User: What surface of the target does the binder cover?

Model: It covers a patch of helices and loops on a bacterial aminoglycoside phosphotransferase domain-containing protein, where aromatic side chains lie beside charged ones. All structures and binding effects here are computational predictions, not experimental measurements.

User: These are the sequences.

Target: MEETLVQNARAYAAQHRLQLAERLGFGIHGIILVAADNTKAGRTAVKVHRSSEPYFRERASYERLCEARVTELLGFHVPQLIRVDDRLRVIEMTIVTRPFVLDFAGAWLDAPPHFPEEIWAEWEAEKQGQFEHRWPKVQAVLGALEELDIHMVDVSPSNIAFLD

Starting binder: SELEEYYEELKEELLEIFRGYRGDDGIEEFEDFLRDIYEEAEDSGEDDPEEQLEDLERDFYRLLFYMLFR

Structure prediction before any mutation:
């Protein structure tokens, strides 16, 4: 299973003359690796998705952000889409430094998911505990994404990250 | 029964939501958990059918939220 993800990353890198380097992350939706472009200075991120639904959802999120020319949301840097490969379920994007907002594979597009109010209340209490005094700023970033009909639910300090 | 009919209808609705979000990745496990929740509700012996349906719905959506959003 994870070997398939790594195989797809290697196939993508070979196709585009990239050299894969350290892993930046892994999780329920896939893995993300650093890639170096042999023909350009600089490094990119290559995210390989485990399945199609999260892949297309995240691709659509970045395409929407690109069309809106969003490079940051309230001072939080947003990765910029470089290239995609639908067959390999790969998204290549720029690497950003803190503060940033990223990881849209779990986001809902156009409409927020329908859940009972008490479930949302439980979610908010959990997020307030995770982000503490930073929660109001996180809420503002989420609101800015909602203006583009991108509804992040699975947020954490790893995908909405503050400086320090 | 009314509980069983609601279980089948709600289960089908939530499976569609799950599949739209994750495809088939984990859907069998999700369905198994829904069945467990239904069986616990059925075994409760609770005589209040409206409360029973509300509890089932809440537990189903809480599970869905957890499995989609950790």
């Amino acid at each position: 299973m994870e070997e398939t993800l790594v195989q797809n990353a290697r196939a993508y890198a070979a196709q585009h003359r990239l050299q894969l380097a350290e892993r930046l992350g892994f999780g329920i939706h896939g893995i993300i690796l650093v890639a170096a472009d042999n023909t350009k200075a600089g490094r990119t991120a290559v995210k390989v998705h485990r399945s199609s639904e999260p892949y297309f959802r995240e691709r659509a999120s970045y395409e929407r952000l690109c069309e809106a020319r969003v490079t940051e949301l309230l001072g939080f840097h947003v990765p910029q889409l470089i290239r995609v490969d639908d067959r390999l379920r790969v998204i290549e994007m720029t690497i950003v430094t803190r503060p940033f907002v990223l990881d849209f594979a779990g986001a809902w597009l156009d409409a927020p998911p329908h859940f009972p109010e008490e479930i949302w209340a439980e979610w908010e209490a959990e997020k307030q505990g995770q982000f503490e005094h930073r929660w109001p700023k996180v809420q503002a970033v989420l609101g800015a994404l909602e203006e583009l009909d991108i509804h992040m639910v699975d947020v954490s300090p790893s995908n909405i990250a503050f400086l320090d | 029964s009314e509980l069983e009919e609601y279980y089948e209808e709600l289960k089908e609705e939530l499976l569609e939501i799950f599949r739209g979000y994750r495809g088939d990745d984990g859907i069998e496990e999700f369905e198994d958990f829904l069945r467990d929740i239904y069986e616990e509700a059925e075994d409760s012996g609770e005589d209040d059918p409206e409360e029973q349906l509300e509890d089932l719905e809440r537990d189903f959506y809480r599970l869905l939220f957890y499995m989609l959003f950790r």

Each variant is built on the incumbent, the best design so far. What does arginine 58 to glutamate do, in the binder's third helix?

Model: Arg58 lies against target Glu118. The replacement is predicted to impair binding. No reliable pose emerges, but neighboring negative charges may repel.

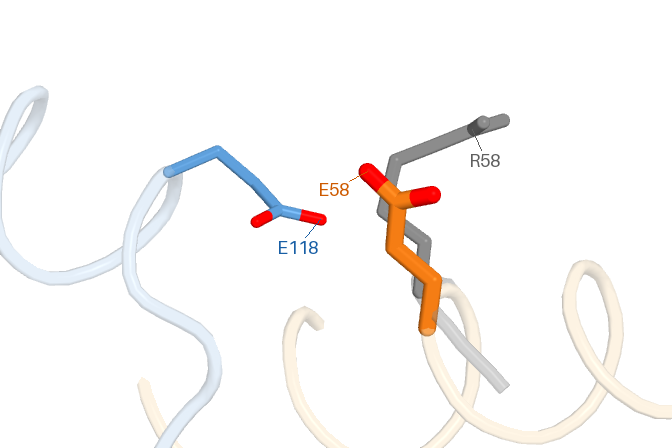
Arginine 58 to glutamate beside Glu118, with the old side chain gray, the new orange and target residues blue. In every panel, a dashed line is a polar contact in that particular model; the text counts only contacts that most of the models share.

User: And tyrosine 21 to arginine, in the first helix?

Model: Tyr21 contacts target Arg57, Gly106 and Trp108, hydrogen-bonding to Arg57 through backbone and to the backbone of Gly106. This variant is expected to be a much weaker binder. Its placement is uncertain; losing the ring's packing probably matters.

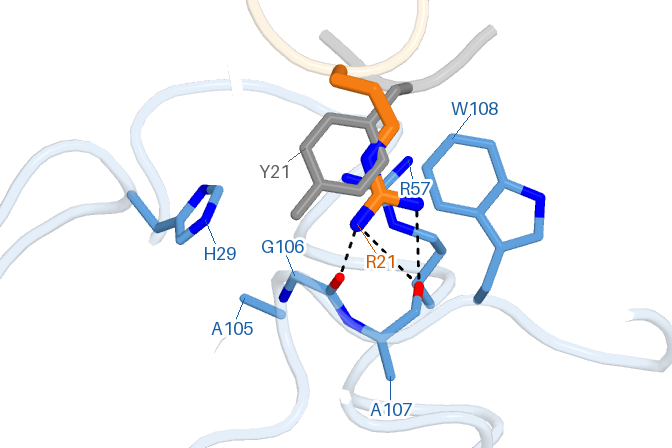
Tyrosine 21 to arginine near Arg57, Gly106 and Trp108.

User: What about tyrosine 21 to glutamate with tyrosine 61 to isoleucine?

Model: Tyr21 has those same contacts, while Tyr61, in the third helix, rests on target Phe115 and Pro116. Together they are predicted to impair binding severely. There is no dependable pose, and the two effects cannot be separated.

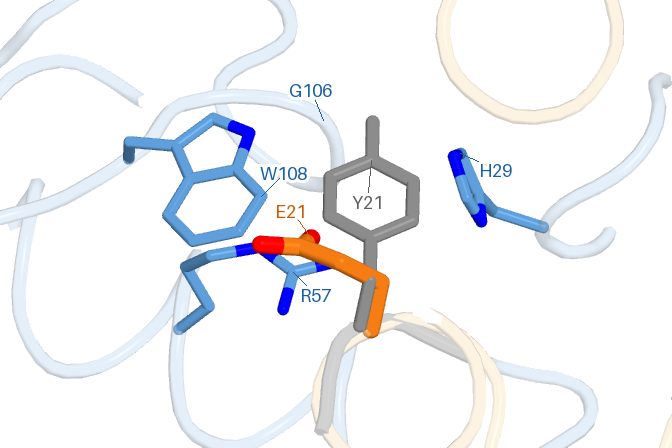
Tyrosine 21 to glutamate, overlaid on the earlier pose, near Arg57 and Trp108.

User: Arginine 58 to lysine, phenylalanine 65 to leucine and phenylalanine 69 to leucine?

Model: Arg58 meets target Glu118. Along the same helix, Phe65 touches target Phe115, Ile119, Trp120, Trp123 and Val153, and Phe69 touches Trp108, Phe115, Val153 and Asp154. A weaker binder is expected. Its pose is unresolved; the leucines may fill less space, but no replacement is isolated.

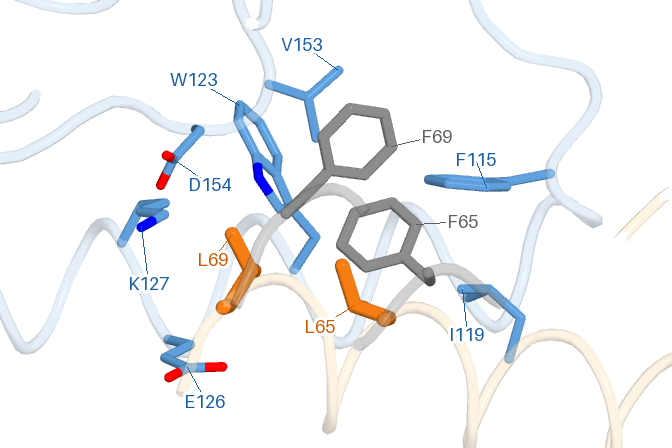
Phenylalanines 65 and 69 to leucine near Phe115, Trp123 and Val153.

User: Tyrosine 21 to valine?

Model: This removes the ring beside target Arg57, Gly106 and Trp108, and is predicted to impair binding greatly. No pose is trustworthy, but a small hydrophobe apparently cannot supply tyrosine's reach and hydroxyl.

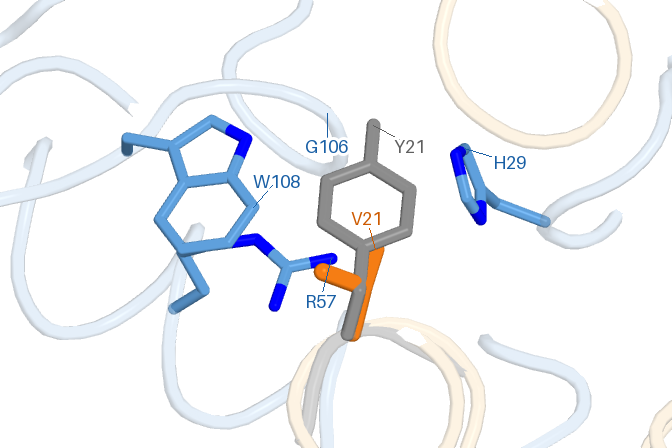
Tyrosine 21 to valine, overlaid on the earlier pose, near Gly106 and Trp108.

User: How does arginine 62 to asparagine fare?

Model: Arg62, in the third helix, forms salt bridges with target Glu118 and Glu122 and leans on Ile119. The variant is expected to be a far weaker binder. It cannot be placed reliably; a short, neutral amide presumably forfeits both bridges.

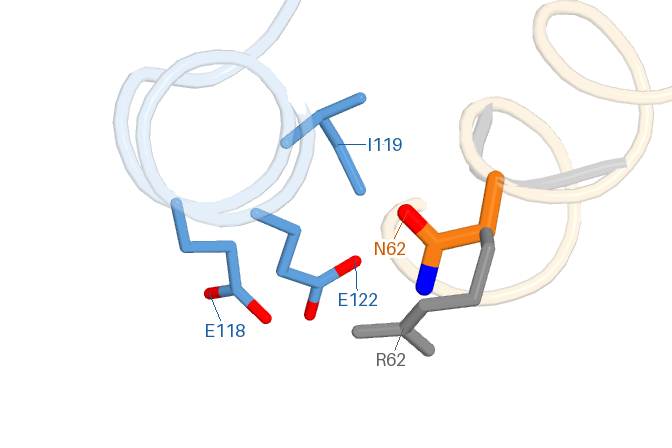
Arginine 62 to asparagine, overlaid on the earlier pose, near Glu118 and Glu122.

User: And arginine 62 to valine?

Model: The same contacts are at stake. This too is predicted to impair binding sharply, with no settled pose. Both short, neutral residues fall behind, suggesting a need for length and positive charge.

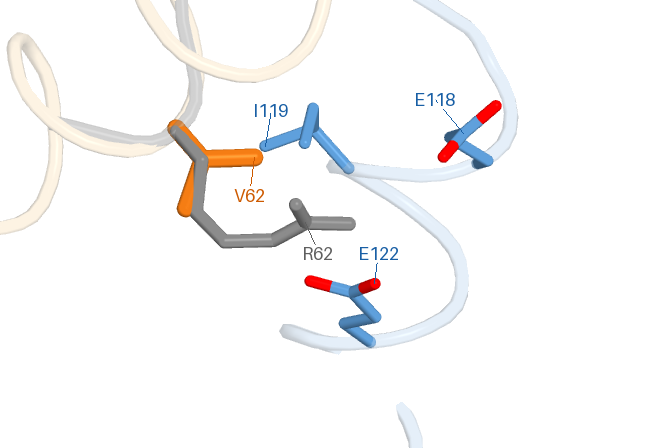
Arginine 62 to valine, overlaid on the earlier pose, near Glu118, Ile119 and Glu122.

User: Arginine 22 to tyrosine with arginine 58 to leucine?

Model: Arg22, in a loop, grazes target Glu53, and Arg58 adjoins Glu118. The pair is predicted to improve binding and becomes the incumbent. Tyr22 now meets target His29, while Leu58 nestles against Pro116, Glu118 and Ile119. Added nonpolar contact at either position could explain it.

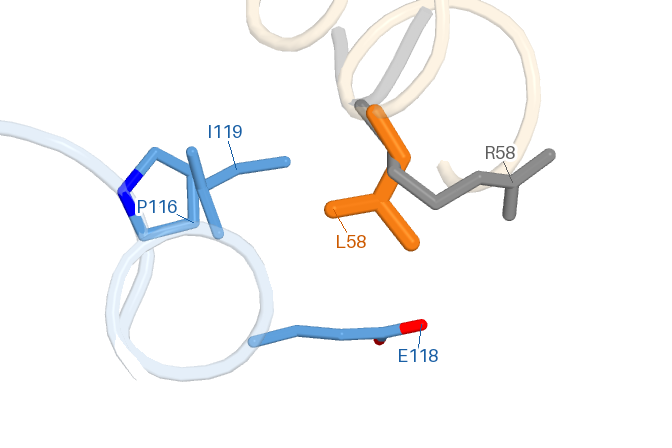
Arginine 58 to leucine near Pro116, Glu118 and Ile119.

User: Arginine 62 to valine plus phenylalanine 69 to leucine?

Model: Arg62 bridges the target's two glutamates, and Phe69 sits against Trp108, Phe115, Val153 and Asp154. A much weaker binder is expected, lacking a credible pose. Valine alone already carries a large predicted penalty, so this says little about leucine.

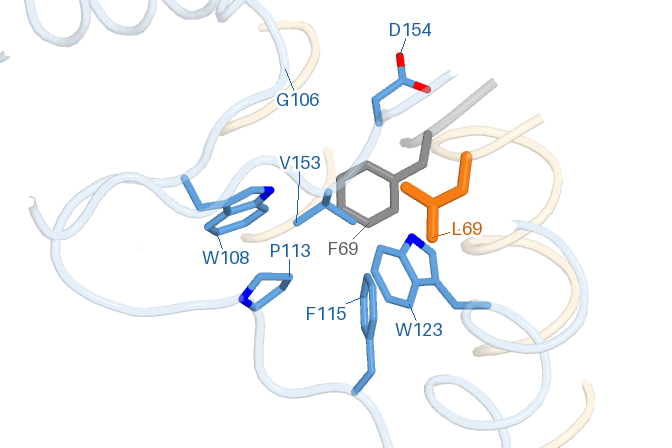
Phenylalanine 69 to leucine near Trp108, Phe115 and Val153.

User: Glutamate 39 to lysine, glutamate 54 to lysine and phenylalanine 65 to methionine?

Model: Neither Glu39 (second helix) nor Glu54 (third) has lasting target contact; Phe65 fills the hydrophobic patch around target Phe115. This variant is expected to be a stronger binder, and all three carry forward. Lys54 forms a salt bridge with target Glu118, Met65 keeps the old partners except Val153, and Lys39 stays clear. The bridge plausibly helps, though credit cannot be divided.

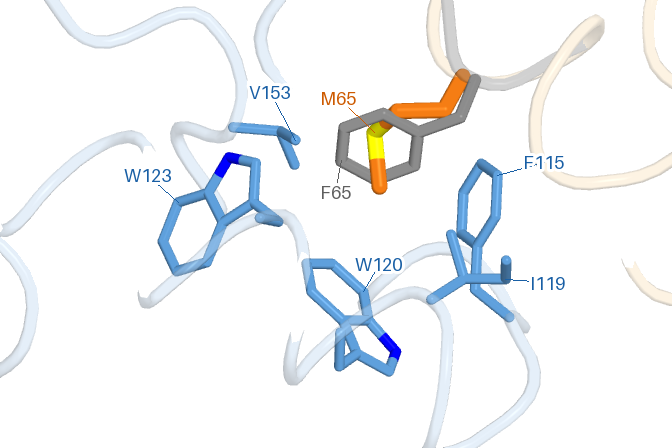
Phenylalanine 65 to methionine near Phe115, Ile119, Trp120 and Trp123.

User: What if lysine 54 to glutamate and leucine 58 to arginine restore the original residues?

Model: Lys54 pairs with target Glu118, and Leu58 covers Pro116, Glu118 and Ile119. Reverting both is predicted to impair binding heavily. Glu54 loses contact, and Arg58 bridges to Glu118 but leaves Pro116 and Ile119. One bridge apparently cannot replace a bridge plus nonpolar packing.

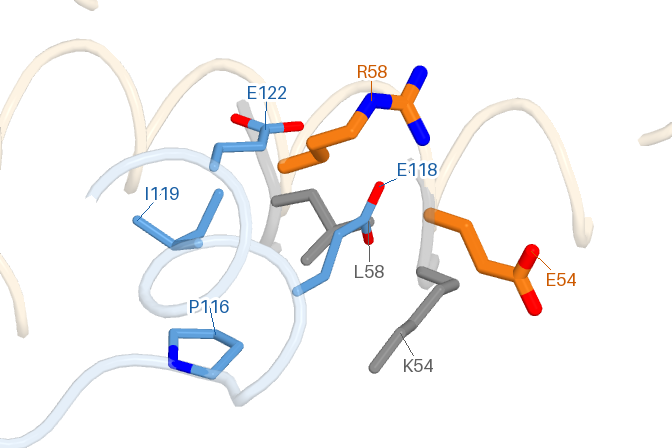
Leucine 58 to arginine and lysine 54 to glutamate near Pro116, Glu118 and Ile119.

User: Tyrosine 22 to aspartate with aspartate 43 to alanine?

Model: Tyr22 touches target His29; Asp43, in the second helix, has no steady partner. Predicted binding is essentially unchanged, so the incumbent stays. Asp22 only brushes target Glu53, Pro54 and Arg57, and Ala43 remains uninvolved. The ring at 22 seems dispensable.

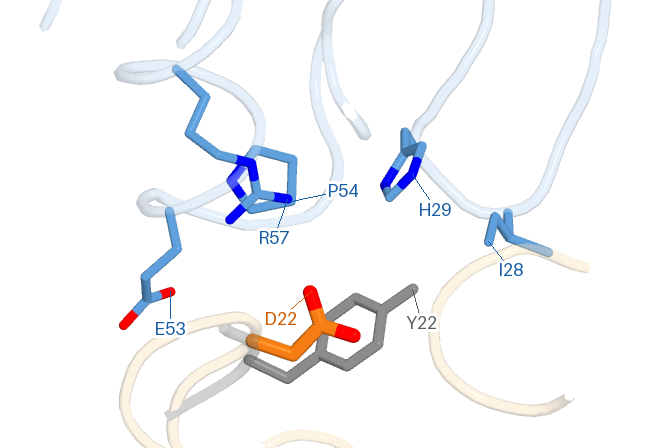
Tyrosine 22 to aspartate near His29, Glu53, Pro54 and Arg57.

User: Phenylalanine 69 to glutamine?

Model: Phe69 contacts target Trp108, Phe115, Val153 and Asp154. The replacement is predicted to improve binding and is kept. Gln69 hydrogen-bonds to target Lys127 while retaining Val153 and Asp154, and binder Leu68 takes over Trp108 and Phe115. An amide probably suits this polar rim while its neighbor covers the aromatics.

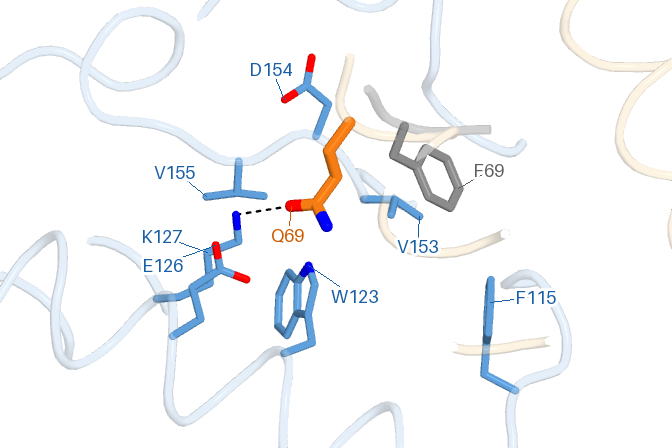
Phenylalanine 69 to glutamine near Lys127, Val153 and Asp154.

User: Leucine 10 to aspartate, glutamate 16 to lysine and leucine 68 to methionine?

Model: Leu10 and Glu16, in the first helix, lack steady target contacts; Leu68 touches target Trp108, Phe115 and Val153. The variant is expected to be a weaker binder. Met68 keeps those partners and the other two still have none. Elsewhere, binder Ile17, Tyr21 and Tyr61 gain contacts, but Lys54 and Leu58 lose target Glu118. That loss may contribute, or aspartate may destabilize the helix.

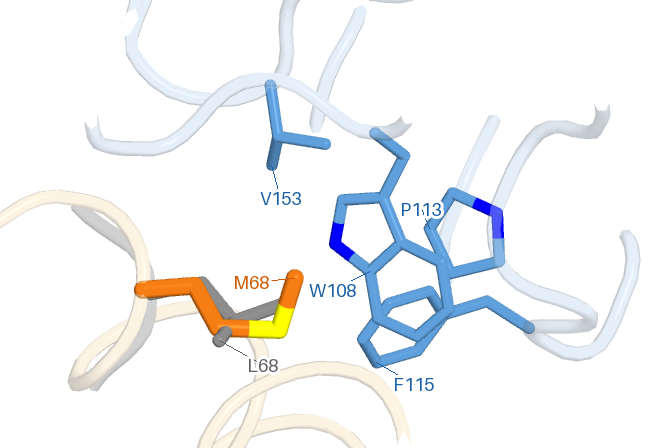
Leucine 68 to methionine near Trp108, Phe115 and Val153.

User: Leucine 58 to isoleucine, arginine 62 to serine and glutamine 69 to lysine?

Model: Leu58 covers target Pro116, Glu118 and Ile119, Arg62 now meets Ile119 and bridges to Glu122, and Gln69 bonds to Lys127. These replacements are predicted to impair binding markedly. No convincing pose remains. Losing Arg62 could suffice, and Lys69 might also repel target Lys127.

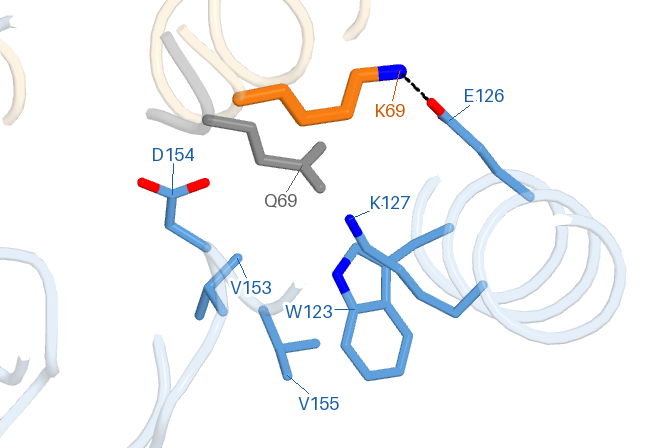
Glutamine 69 to lysine near Lys127, Val153 and Asp154.

User: Tyrosine 22 to glutamine?

Model: In the incumbent, Tyr22 rests on target Ile28 and His29. A stronger binder is expected, and glutamine is retained. Gln22 merely skims target Ile28, His29, Ser51, Glu53 and Pro54, so the contacts do not explain the gain.

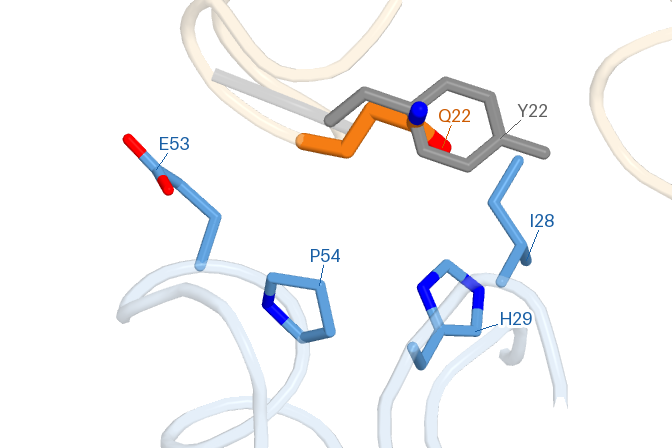
Tyrosine 22 to glutamine near Ile28, His29, Glu53 and Pro54.

User: Which design is best overall?

Model: That last variant, carrying Gln22, Lys39, Lys54, Leu58, Met65 and Gln69. It has a confidently modelled interface and is expected to be a far stronger binder than the start.

Final binder: SELEEYYEELKEELLEIFRGYQGDDGIEEFEDFLRDIYKEAEDSGEDDPEEQLKDLELDFYRLLMYMLQR

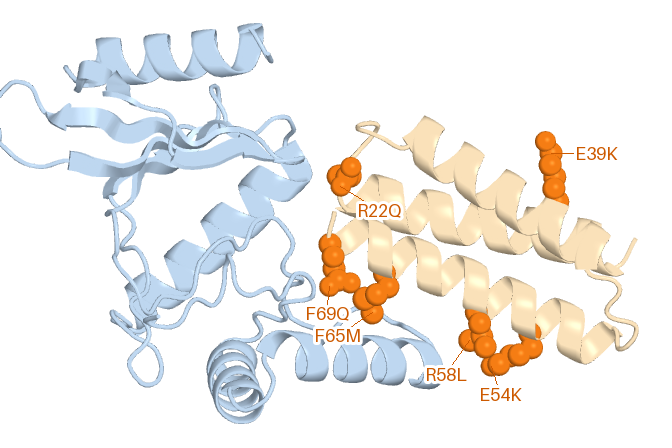
The final complex, with the target pale blue, the binder pale orange and changed side chains as orange spheres.

User: What does this target want from a binder?

Model: The predictions favor tyrosine at binder position 21, against target Arg57, Gly106 and Trp108, and long positive side chains facing the target's glutamates: Arg62 for Glu122 and probably Lys54 for Glu118. Binder Leu58, Tyr61, Leu64, Met65 and Leu68 form a largely nonpolar face over the patch around target Phe115, though their individual contributions are not isolated. Glutamine is favored at 69, beside target Lys127, and at 22, for unclear reasons.

The predictions argue against giving up the tyrosine at 21, putting short neutral residues at 62, or placing negative charge next to target Glu118.